A nanobody against a helical face of a Bacteroidota glyoxalase

The target was a protein from Bacteroidota annotated as a glyoxalase, or possibly one domain of it. The site was a largely helical surface where aliphatic and aromatic side chains lay among polar and charged ones. All structures and binding outcomes described here came from computation, and none was measured.

Target sequence: MASKRHLKKNIQAITSDLVNYLYIKRSFLNELSDEKFYEALRKIVAINNEFLSRSNRPKGKNNSKTIKTYYKQLIADFNAQINEVLSIVDETVKDEKKK

Starting nanobody: QVQLVESGGGLVQAGGSLRLSCAASGNISNFNVVGWYRQTPGSQRELVATIILINNIFAGNTNYVDSVKGRFTISGDNAKNTVYLQMSSLKPEDTAVYYCNLVQVDSSSGRVYDYWGQGTQVTVSS

Co-folded model of the target and the binder:
């Protein structure tokens, strides 16, 4: 039961860290265009909202094994979407022009 | 629409303290980043500090430019929709117009909005 609260706390912590990373890359390092910054921010907010909602609404009622499978898949999906955002912001080898 | 009102600027002697306030009104979304920037004549605005607000609750993630670390603290008051910049051990080099910025994502449209206050002057005399 305590793991749901920890999951939500971790989702918010990870998305917040990623937002700070965007600000560092754009504002302090000048390594991220405004276009990529706003694109990534939009995705992070969508991820945060979706996965907090999914954390509150498990599917697989009356079966603890099905509920565990639900949360395992939720974590996998979350990590996959976080990695997609990282590929956008850490893409230093693509021909992205500086502003 | 969001409106930002800064206050708390003024004249202070070196070594002194000020607390800037940024009060927000209007449609506040569930995910916001508040930043304090400062600008001197002839220069571009520089980011000073950021704080992330999820559901008007501080996520605990703050960031500061190196020149103010240990002297400035960004914080918020959820009941007042207000973010503060506590400035201590002020130096003449901190003299600038300080601006509050809110970056907000509208979850229904996916658009990102930037809102700015009008600025508040901070002057630190030696």
């Amino acid at each position: 039961m305590a793991s749901k609260r920890h999951l939500k706390k971790n989702i918010q912590a990870i998305t917040s860290d990623l937002v700070n990373y965007l600000y560092i890359k754009r504002s302090f390092l000048n390594e991220l265009s405004d276009e990529k910054f706003y694109e990534a921010l939009r995705k992070i907010v969508a991820i945060n909202n979706e996965f907090l909602s999914r954390s509150n609404r498990p599917k697989g009622k009356n079966n603890s094994k099905t509920i565990k499978t639900y949360y395992k898949q939720l974590i996998a999906d979350f990590n996959a979407q976080i990695n997609e955002v990282l590929s956008i912001v850490d893409e230093t080898v693509k021909d992205e022009k500086k502003k | 629409q969001v409106q930002l009102v800064e206050s708390g600027g003024g004249l202070v002697q070196a070594g002194g303290s000020l607390r800037l306030s940024c009060a927000a009104s209007g449609n506040i979304s569930n995910f916001n980043v508040v930043g304090w920037y400062r600008q001197t004549p002839g220069s571009q605005r520089e980011l000073v500090a950021t704080i992330i607000l999820i559901n008007n609750i501080f996520a605990g993630n703050t960031n500061y430019v190196d020149s103010v670390k240990g002297r400035f603290t960004i914080s918020g008051d959820n009941a007042k929709n207000t973010v503060y910049l506590q400035m201590s051990s002020l130096k003449p080099e901190d003299t600038a117009v300080y601006y509050c910025n809110l970056v907000q994502v509208d979850s229904s449209s996916g658009r990102v909005y930037d809102y700015w206050g009008q600025g508040t002057q901070v002057t630190v005399s030696s």

Residues are numbered sequentially along each chain, without an antibody scheme. Of the nanobody's three binding loops, CDR1 set F31 against target V19, L41 and V45, and CDR2 set I52 against target S16 and V19. In CDR3, V112 rested on target Y38 and D114 hydrogen-bonded to it. Binder V33, L47 and T50 gathered around target Y23. Each mutant was made from and compared with the baseline, meaning the best design so far.

The first mutant, S107E in CDR3, left computed binding about the same. The serine had only grazed target N49, whereas the longer glutamate formed a hydrogen bond with it. That bond may have done little more than replace bonds to water, and the substitution was not kept.

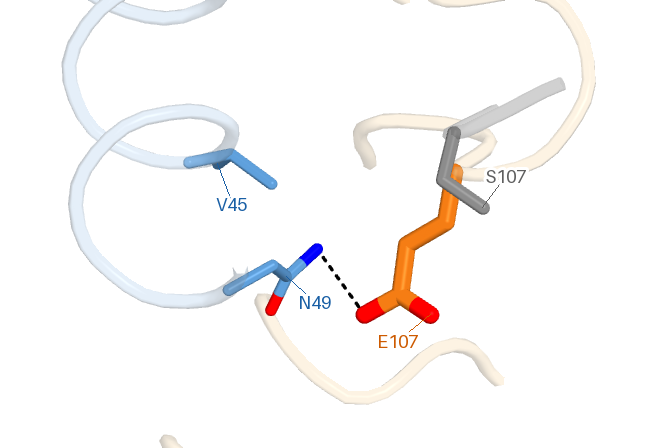
Binder S107E with target V45 and N49, showing the old side chain in gray, the new one in orange and target residues in blue. Each close-up shows one of several predicted models, with close polar atoms joined by dashes; the description keeps to bonds found in a majority of the models.

V112F, also in CDR3, was predicted to impair binding. Valine had lain against target Y38, but with phenylalanine the complex could not be modelled with confidence. The ring may have been too large for the space beside the tyrosine.

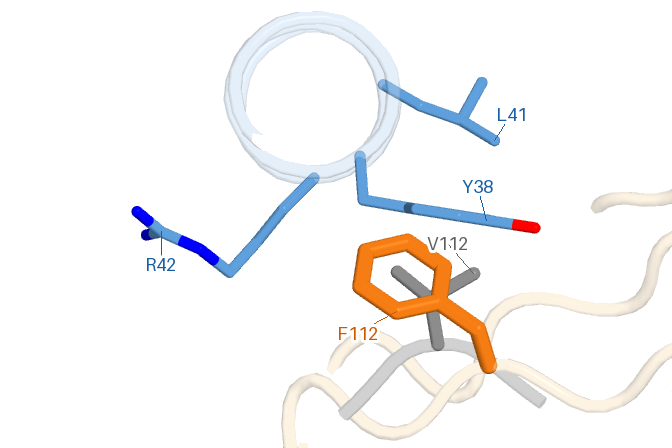
Binder V112F with target Y38, L41 and R42.

Combining F31W with V112E gave a poorer predicted binder. Both original residues had made nonpolar contacts, and no reliable arrangement emerged for their replacements. Either a bulkier ring near target V19, L41 and V45 or a charge beside target Y38 could have been responsible.

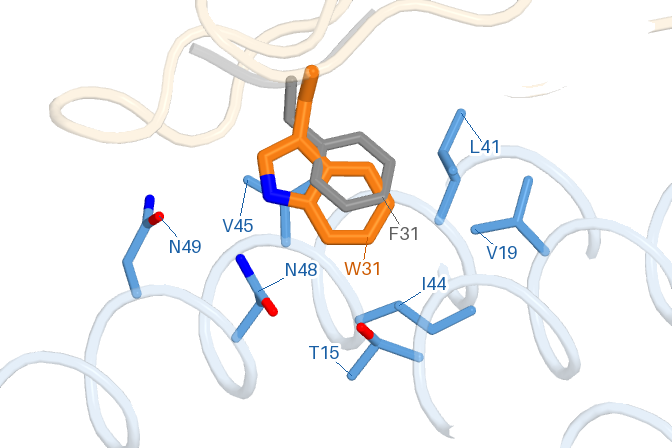
Binder F31W with nearby target residues, including V19, L41 and V45.

With F31V and V112L, computed binding went down. Both positions stayed hydrophobic, yet the binder's placement became uncertain. This suggested that size and shape mattered at one or both, beyond nonpolar character alone. The starting design remained the baseline.

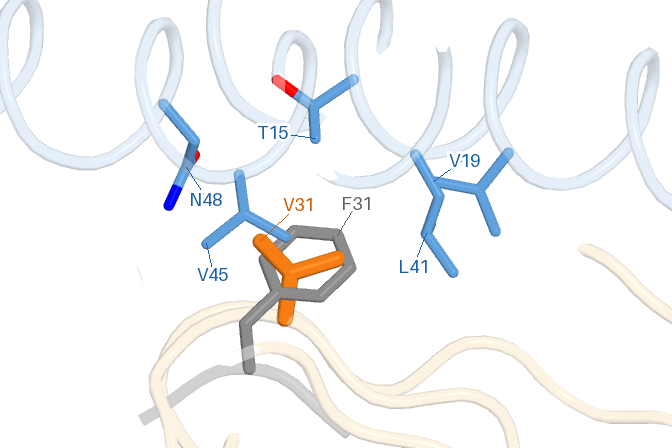
Binder F31V with nearby target residues, including V19, L41 and V45.

The CDR2 pair I54R and F58L brought a predicted gain. Isoleucine had only brushed target Q12, S16 and N48, while arginine hydrogen-bonded to S16. Position 58 had no lasting target contact before or after, so the likelier cause was a long hydrogen-bond donor reaching a polar patch. This mutant became the baseline.

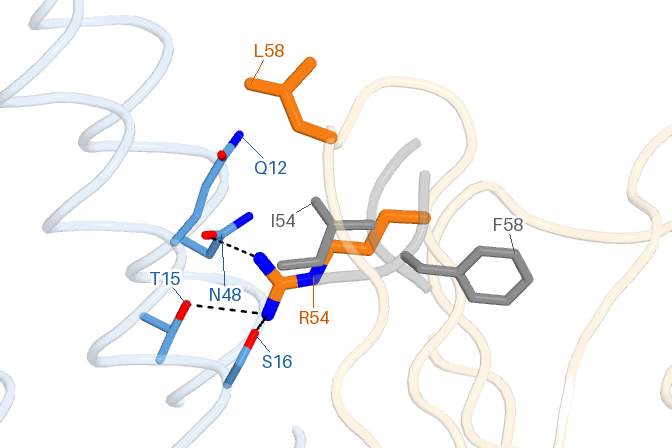
Binder I54R and F58L with target Q12, T15, S16 and N48.

T50S with R54Y, both in CDR2, produced a large predicted loss. In the baseline, T50 had leaned on target Y23 and R54 had bonded to target S16; the mutant gave no dependable structure. Serine lacks threonine's methyl group and tyrosine lacks arginine's flexibility and charge, so either substitution could have contributed.

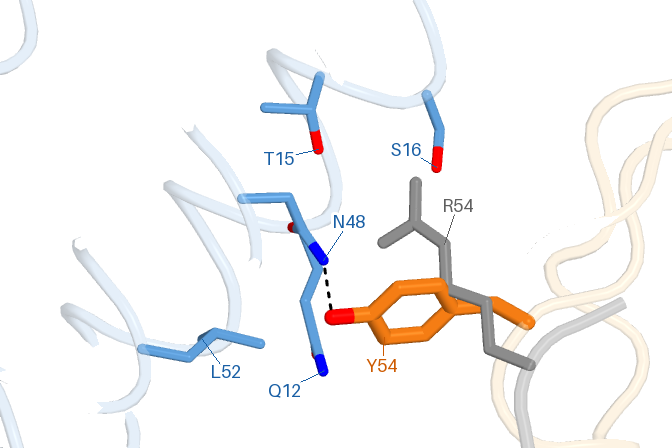
Binder R54Y with target Q12, T15, S16, N48 and L52.

The CDR3 mutant carrying S107A and G110A was a far poorer predicted binder. S107 had scarcely met target N49, but the backbone of G110 had hydrogen-bonded to target R42. The alanines may have altered the loop's preferred shape, although the modelled complex was too uncertain to show this.

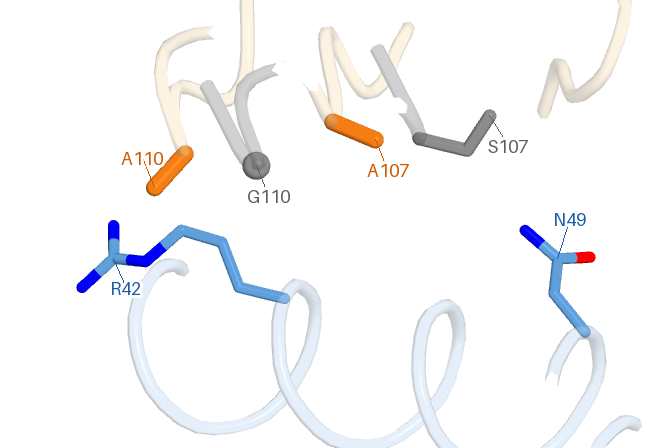
Binder G110A and S107A with target R42 and N49.

Together, T50N and D114E made little difference to predicted binding. Glutamate kept the aspartate's contacts with target Y38 and added a salt bridge to target R26. Asparagine, however, only skimmed target N20 and Y23, giving up threonine's packing, and the bond from binder G110 to target R42 disappeared. Gains and losses apparently cancelled, and the baseline stood.

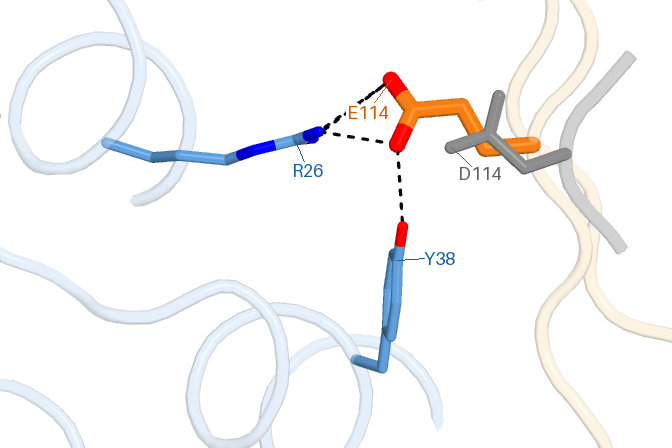
Binder D114E with target R26 and Y38.

Computed binding went down with R54V. The hydrogen bond to target S16 was lost, and the short nonpolar valine made only glancing contact with target N48. Because binder L58 was unchanged, this supported arginine as the source of the earlier gain.

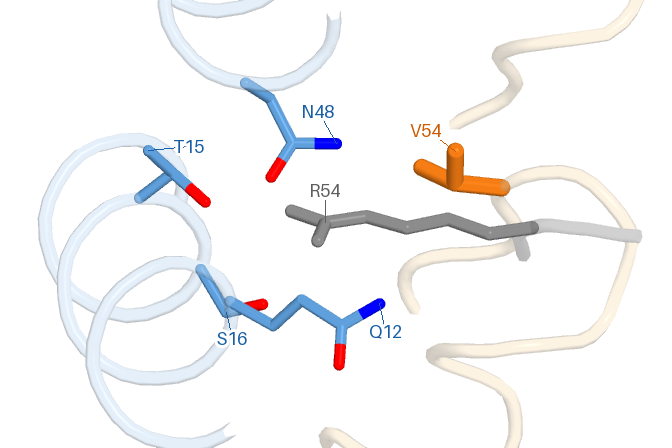
Binder R54V with target Q12, T15, S16 and N48.

I57Q in CDR2 was predicted to be roughly neutral. Isoleucine had made no consistent target contact and glutamine hardly reached target Q12, while binder L47 lost its packing on target Y23. The position seemed peripheral, and the substitution was dropped.

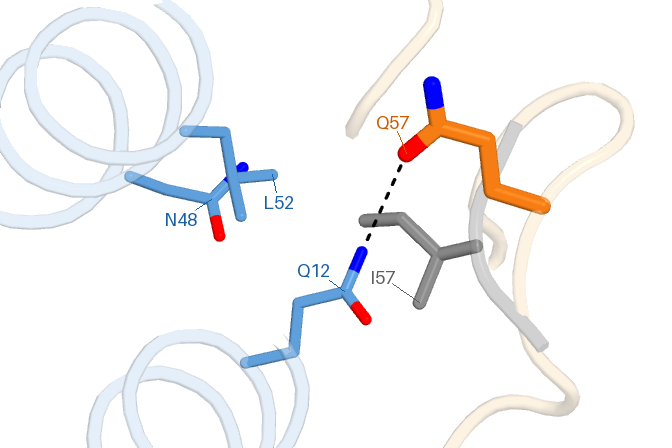
Binder I57Q with target Q12, N48 and L52.

D114E on its own was predicted to improve binding. One extra methylene let the carboxylate form a salt bridge with target R26 while still hydrogen-bonding to target Y38. Binder framework residue Y37 also gained packing and a hydrogen bond with target S27. The result implied that T50N had masked this benefit in the earlier pair, and E114 joined the baseline.

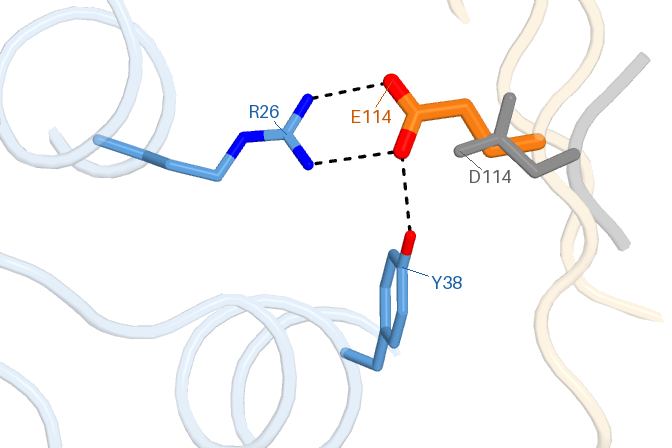
Binder D114E beside target R26 and Y38.

L53N in CDR2 with G110S in CDR3 made a better predicted binder. Glycine's contact with target R42 had by then become faint, and serine restored the backbone hydrogen bond. Position 53 had no steady target partner in either form. Elsewhere, binder F31 and E114 gained packing on target N48 and Y38 respectively, while binder V105 left target L41. Neither substitution could be credited alone, and both entered the baseline.

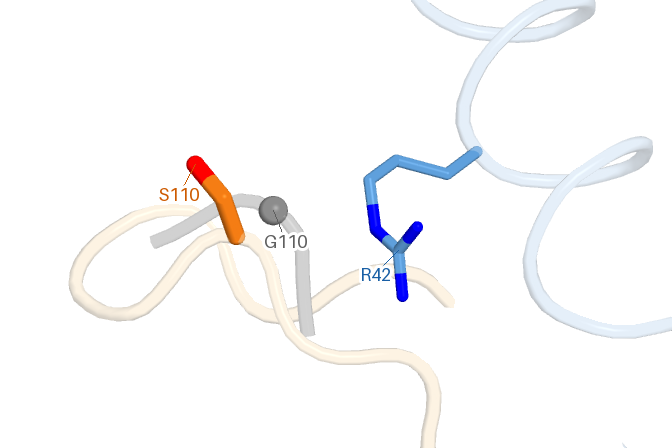
Binder G110S with target R42.

Computed binding held level with S109D in CDR3. Neither serine nor aspartate engaged the target consistently, so the new charge had no evident partner. A hydrogen bond appeared between binder N61 and target N20, but the mutant was not carried forward.

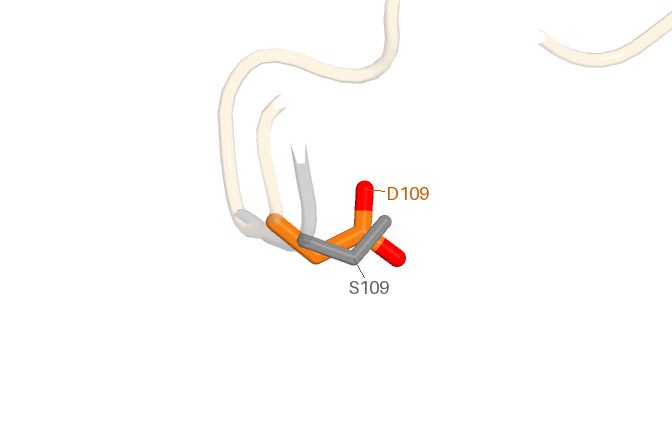
Binder S109D, with no target residue close enough to be drawn.

S110Y gave no clear predicted gain or loss. Tyrosine kept the backbone bond to target R42, lay across target R42, V45 and A46, and hydrogen-bonded to target N49. Binder F31 and V105 gained packing on target L41, but binder V103 lost it and F31 left target N48. These exchanges may have offset the added surface, though the contacts alone did not explain the tie. The baseline kept serine.

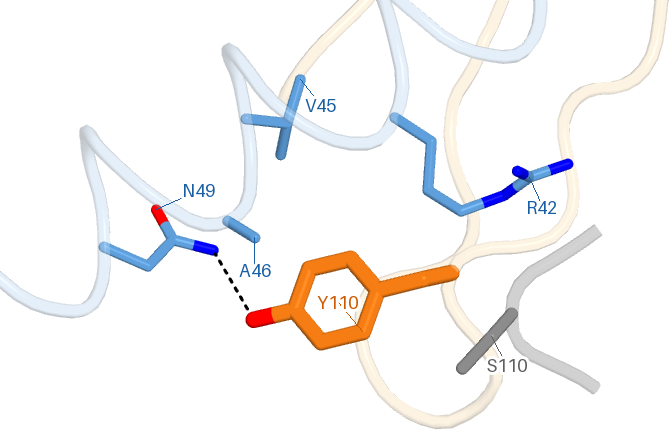
Binder S110Y with target R42, V45, A46 and N49.

I52W with R54N was predicted to impair binding. Tryptophan retained isoleucine's contacts with target S16 and V19, extended to target T15, I44, V45 and N48, and hydrogen-bonded to T15. In this baseline, however, R54 had bonded to the backbone of target Q12 and to target T15, S16 and N48. Asparagine kept only the bond to N48 and the packing on Q12. The lost network may have outweighed the new contacts, or the large ring may itself have fitted poorly.

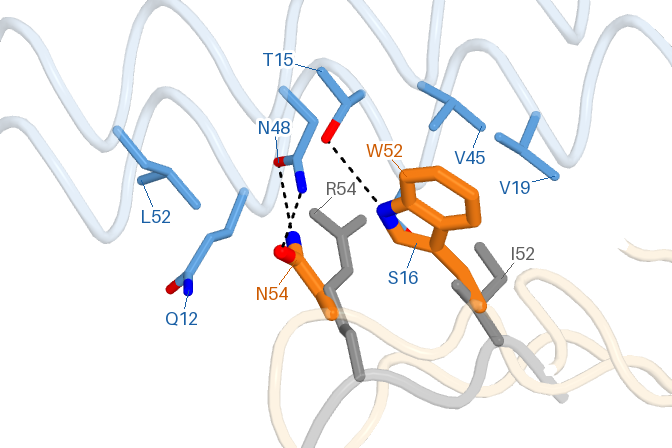
Binder I52W and R54N with target residues including Q12, T15, S16, V19 and N48.

V112G sent computed binding sharply down. Valine had nestled against target Y38 and R42, whereas glycine hardly met Y38, and the whole nanobody shifted. Binder F31 left target V45 and N48, and binder V33 moved from target Y23 to L41. New packing by binder N32 and Y37 did not compensate. With the V112F result, this suggested that a compact side chain helped seat the loop.

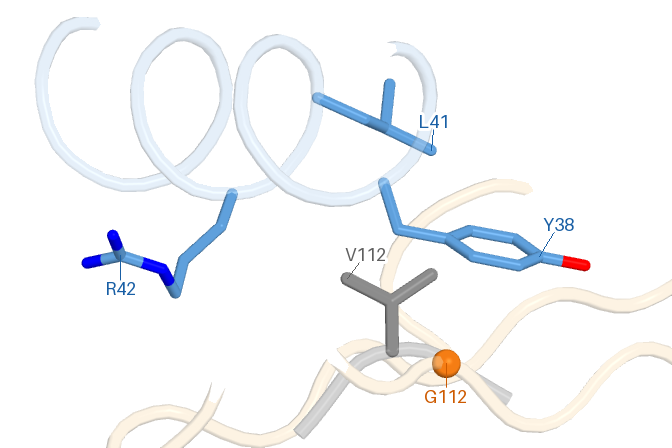
Binder V112G with target Y38, L41 and R42.

A large predicted loss followed T50Y. Like threonine, tyrosine rested on target Y23, and it added a hydrogen bond to target N20, which binder I52 and N63 also newly engaged. However, binder F31 lost target V45 and N48, and binder Y37 lost its bond to target S27. Accommodating the ring probably disturbed the fit elsewhere.

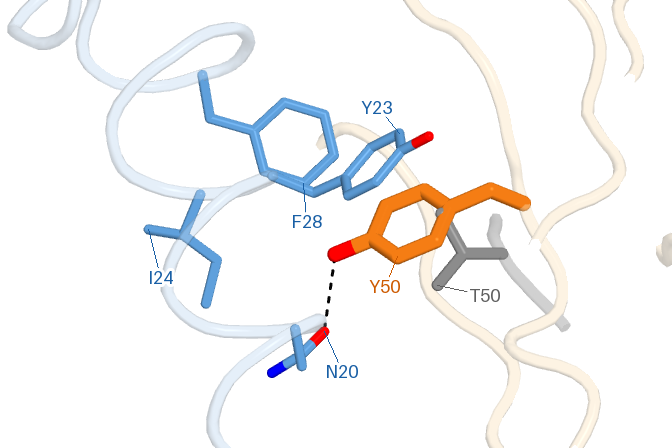
Binder T50Y with target N20, Y23, I24 and F28.

I52A yielded a much poorer predicted binder. Alanine lost isoleucine's packing on target S16 and V19. Binder R54 also lost its bonds to target S16 and N48, and binder F31 left N48, although binder V105 regained target L41. Isoleucine thus seemed both to cover the helix and to support the neighbouring arginine's position.

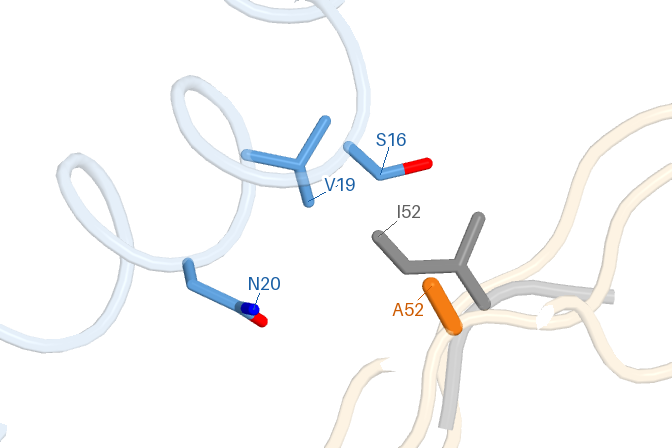
Binder I52A with target S16, V19 and N20.

The best design carried L53N, I54R, F58L, G110S and D114E. It was a far better predicted binder than the starting nanobody, and its interface was modelled with confidence.

Final nanobody: QVQLVESGGGLVQAGGSLRLSCAASGNISNFNVVGWYRQTPGSQRELVATIINRNNILAGNTNYVDSVKGRFTISGDNAKNTVYLQMSSLKPEDTAVYYCNLVQVDSSSSRVYEYWGQGTQVTVSS

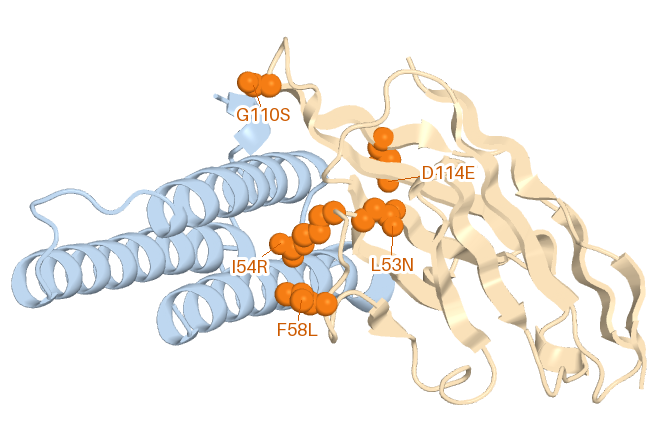
The final complex, with the target in pale blue, the binder in pale orange and side chains that differ from the start as orange spheres.

The predictions favored a closely fitted, mostly nonpolar centre: binder F31 on target V45 and N48, T50 on target Y23, I52 on target S16 and V19, and V112 on target Y38 and R42. Compact branched side chains did best at binder positions 50, 52 and 112. The case for phenylalanine at 31 was less certain, since it was never changed alone.

Around that centre, they favored polar groups with enough reach: arginine at binder position 54 for target Q12, T15, S16 and N48, and glutamate at 114 for target R26 and Y38. Binder S110, whose backbone bonded to target R42, was favored together with N53. The predictions argued against aromatic rings at binder positions 50 and 112, cutting back the side chains at 52 and 112, replacing R54, and pairing alanines at 107 and 110. Extra contacts brought no predicted gain when they came at the expense of this fit.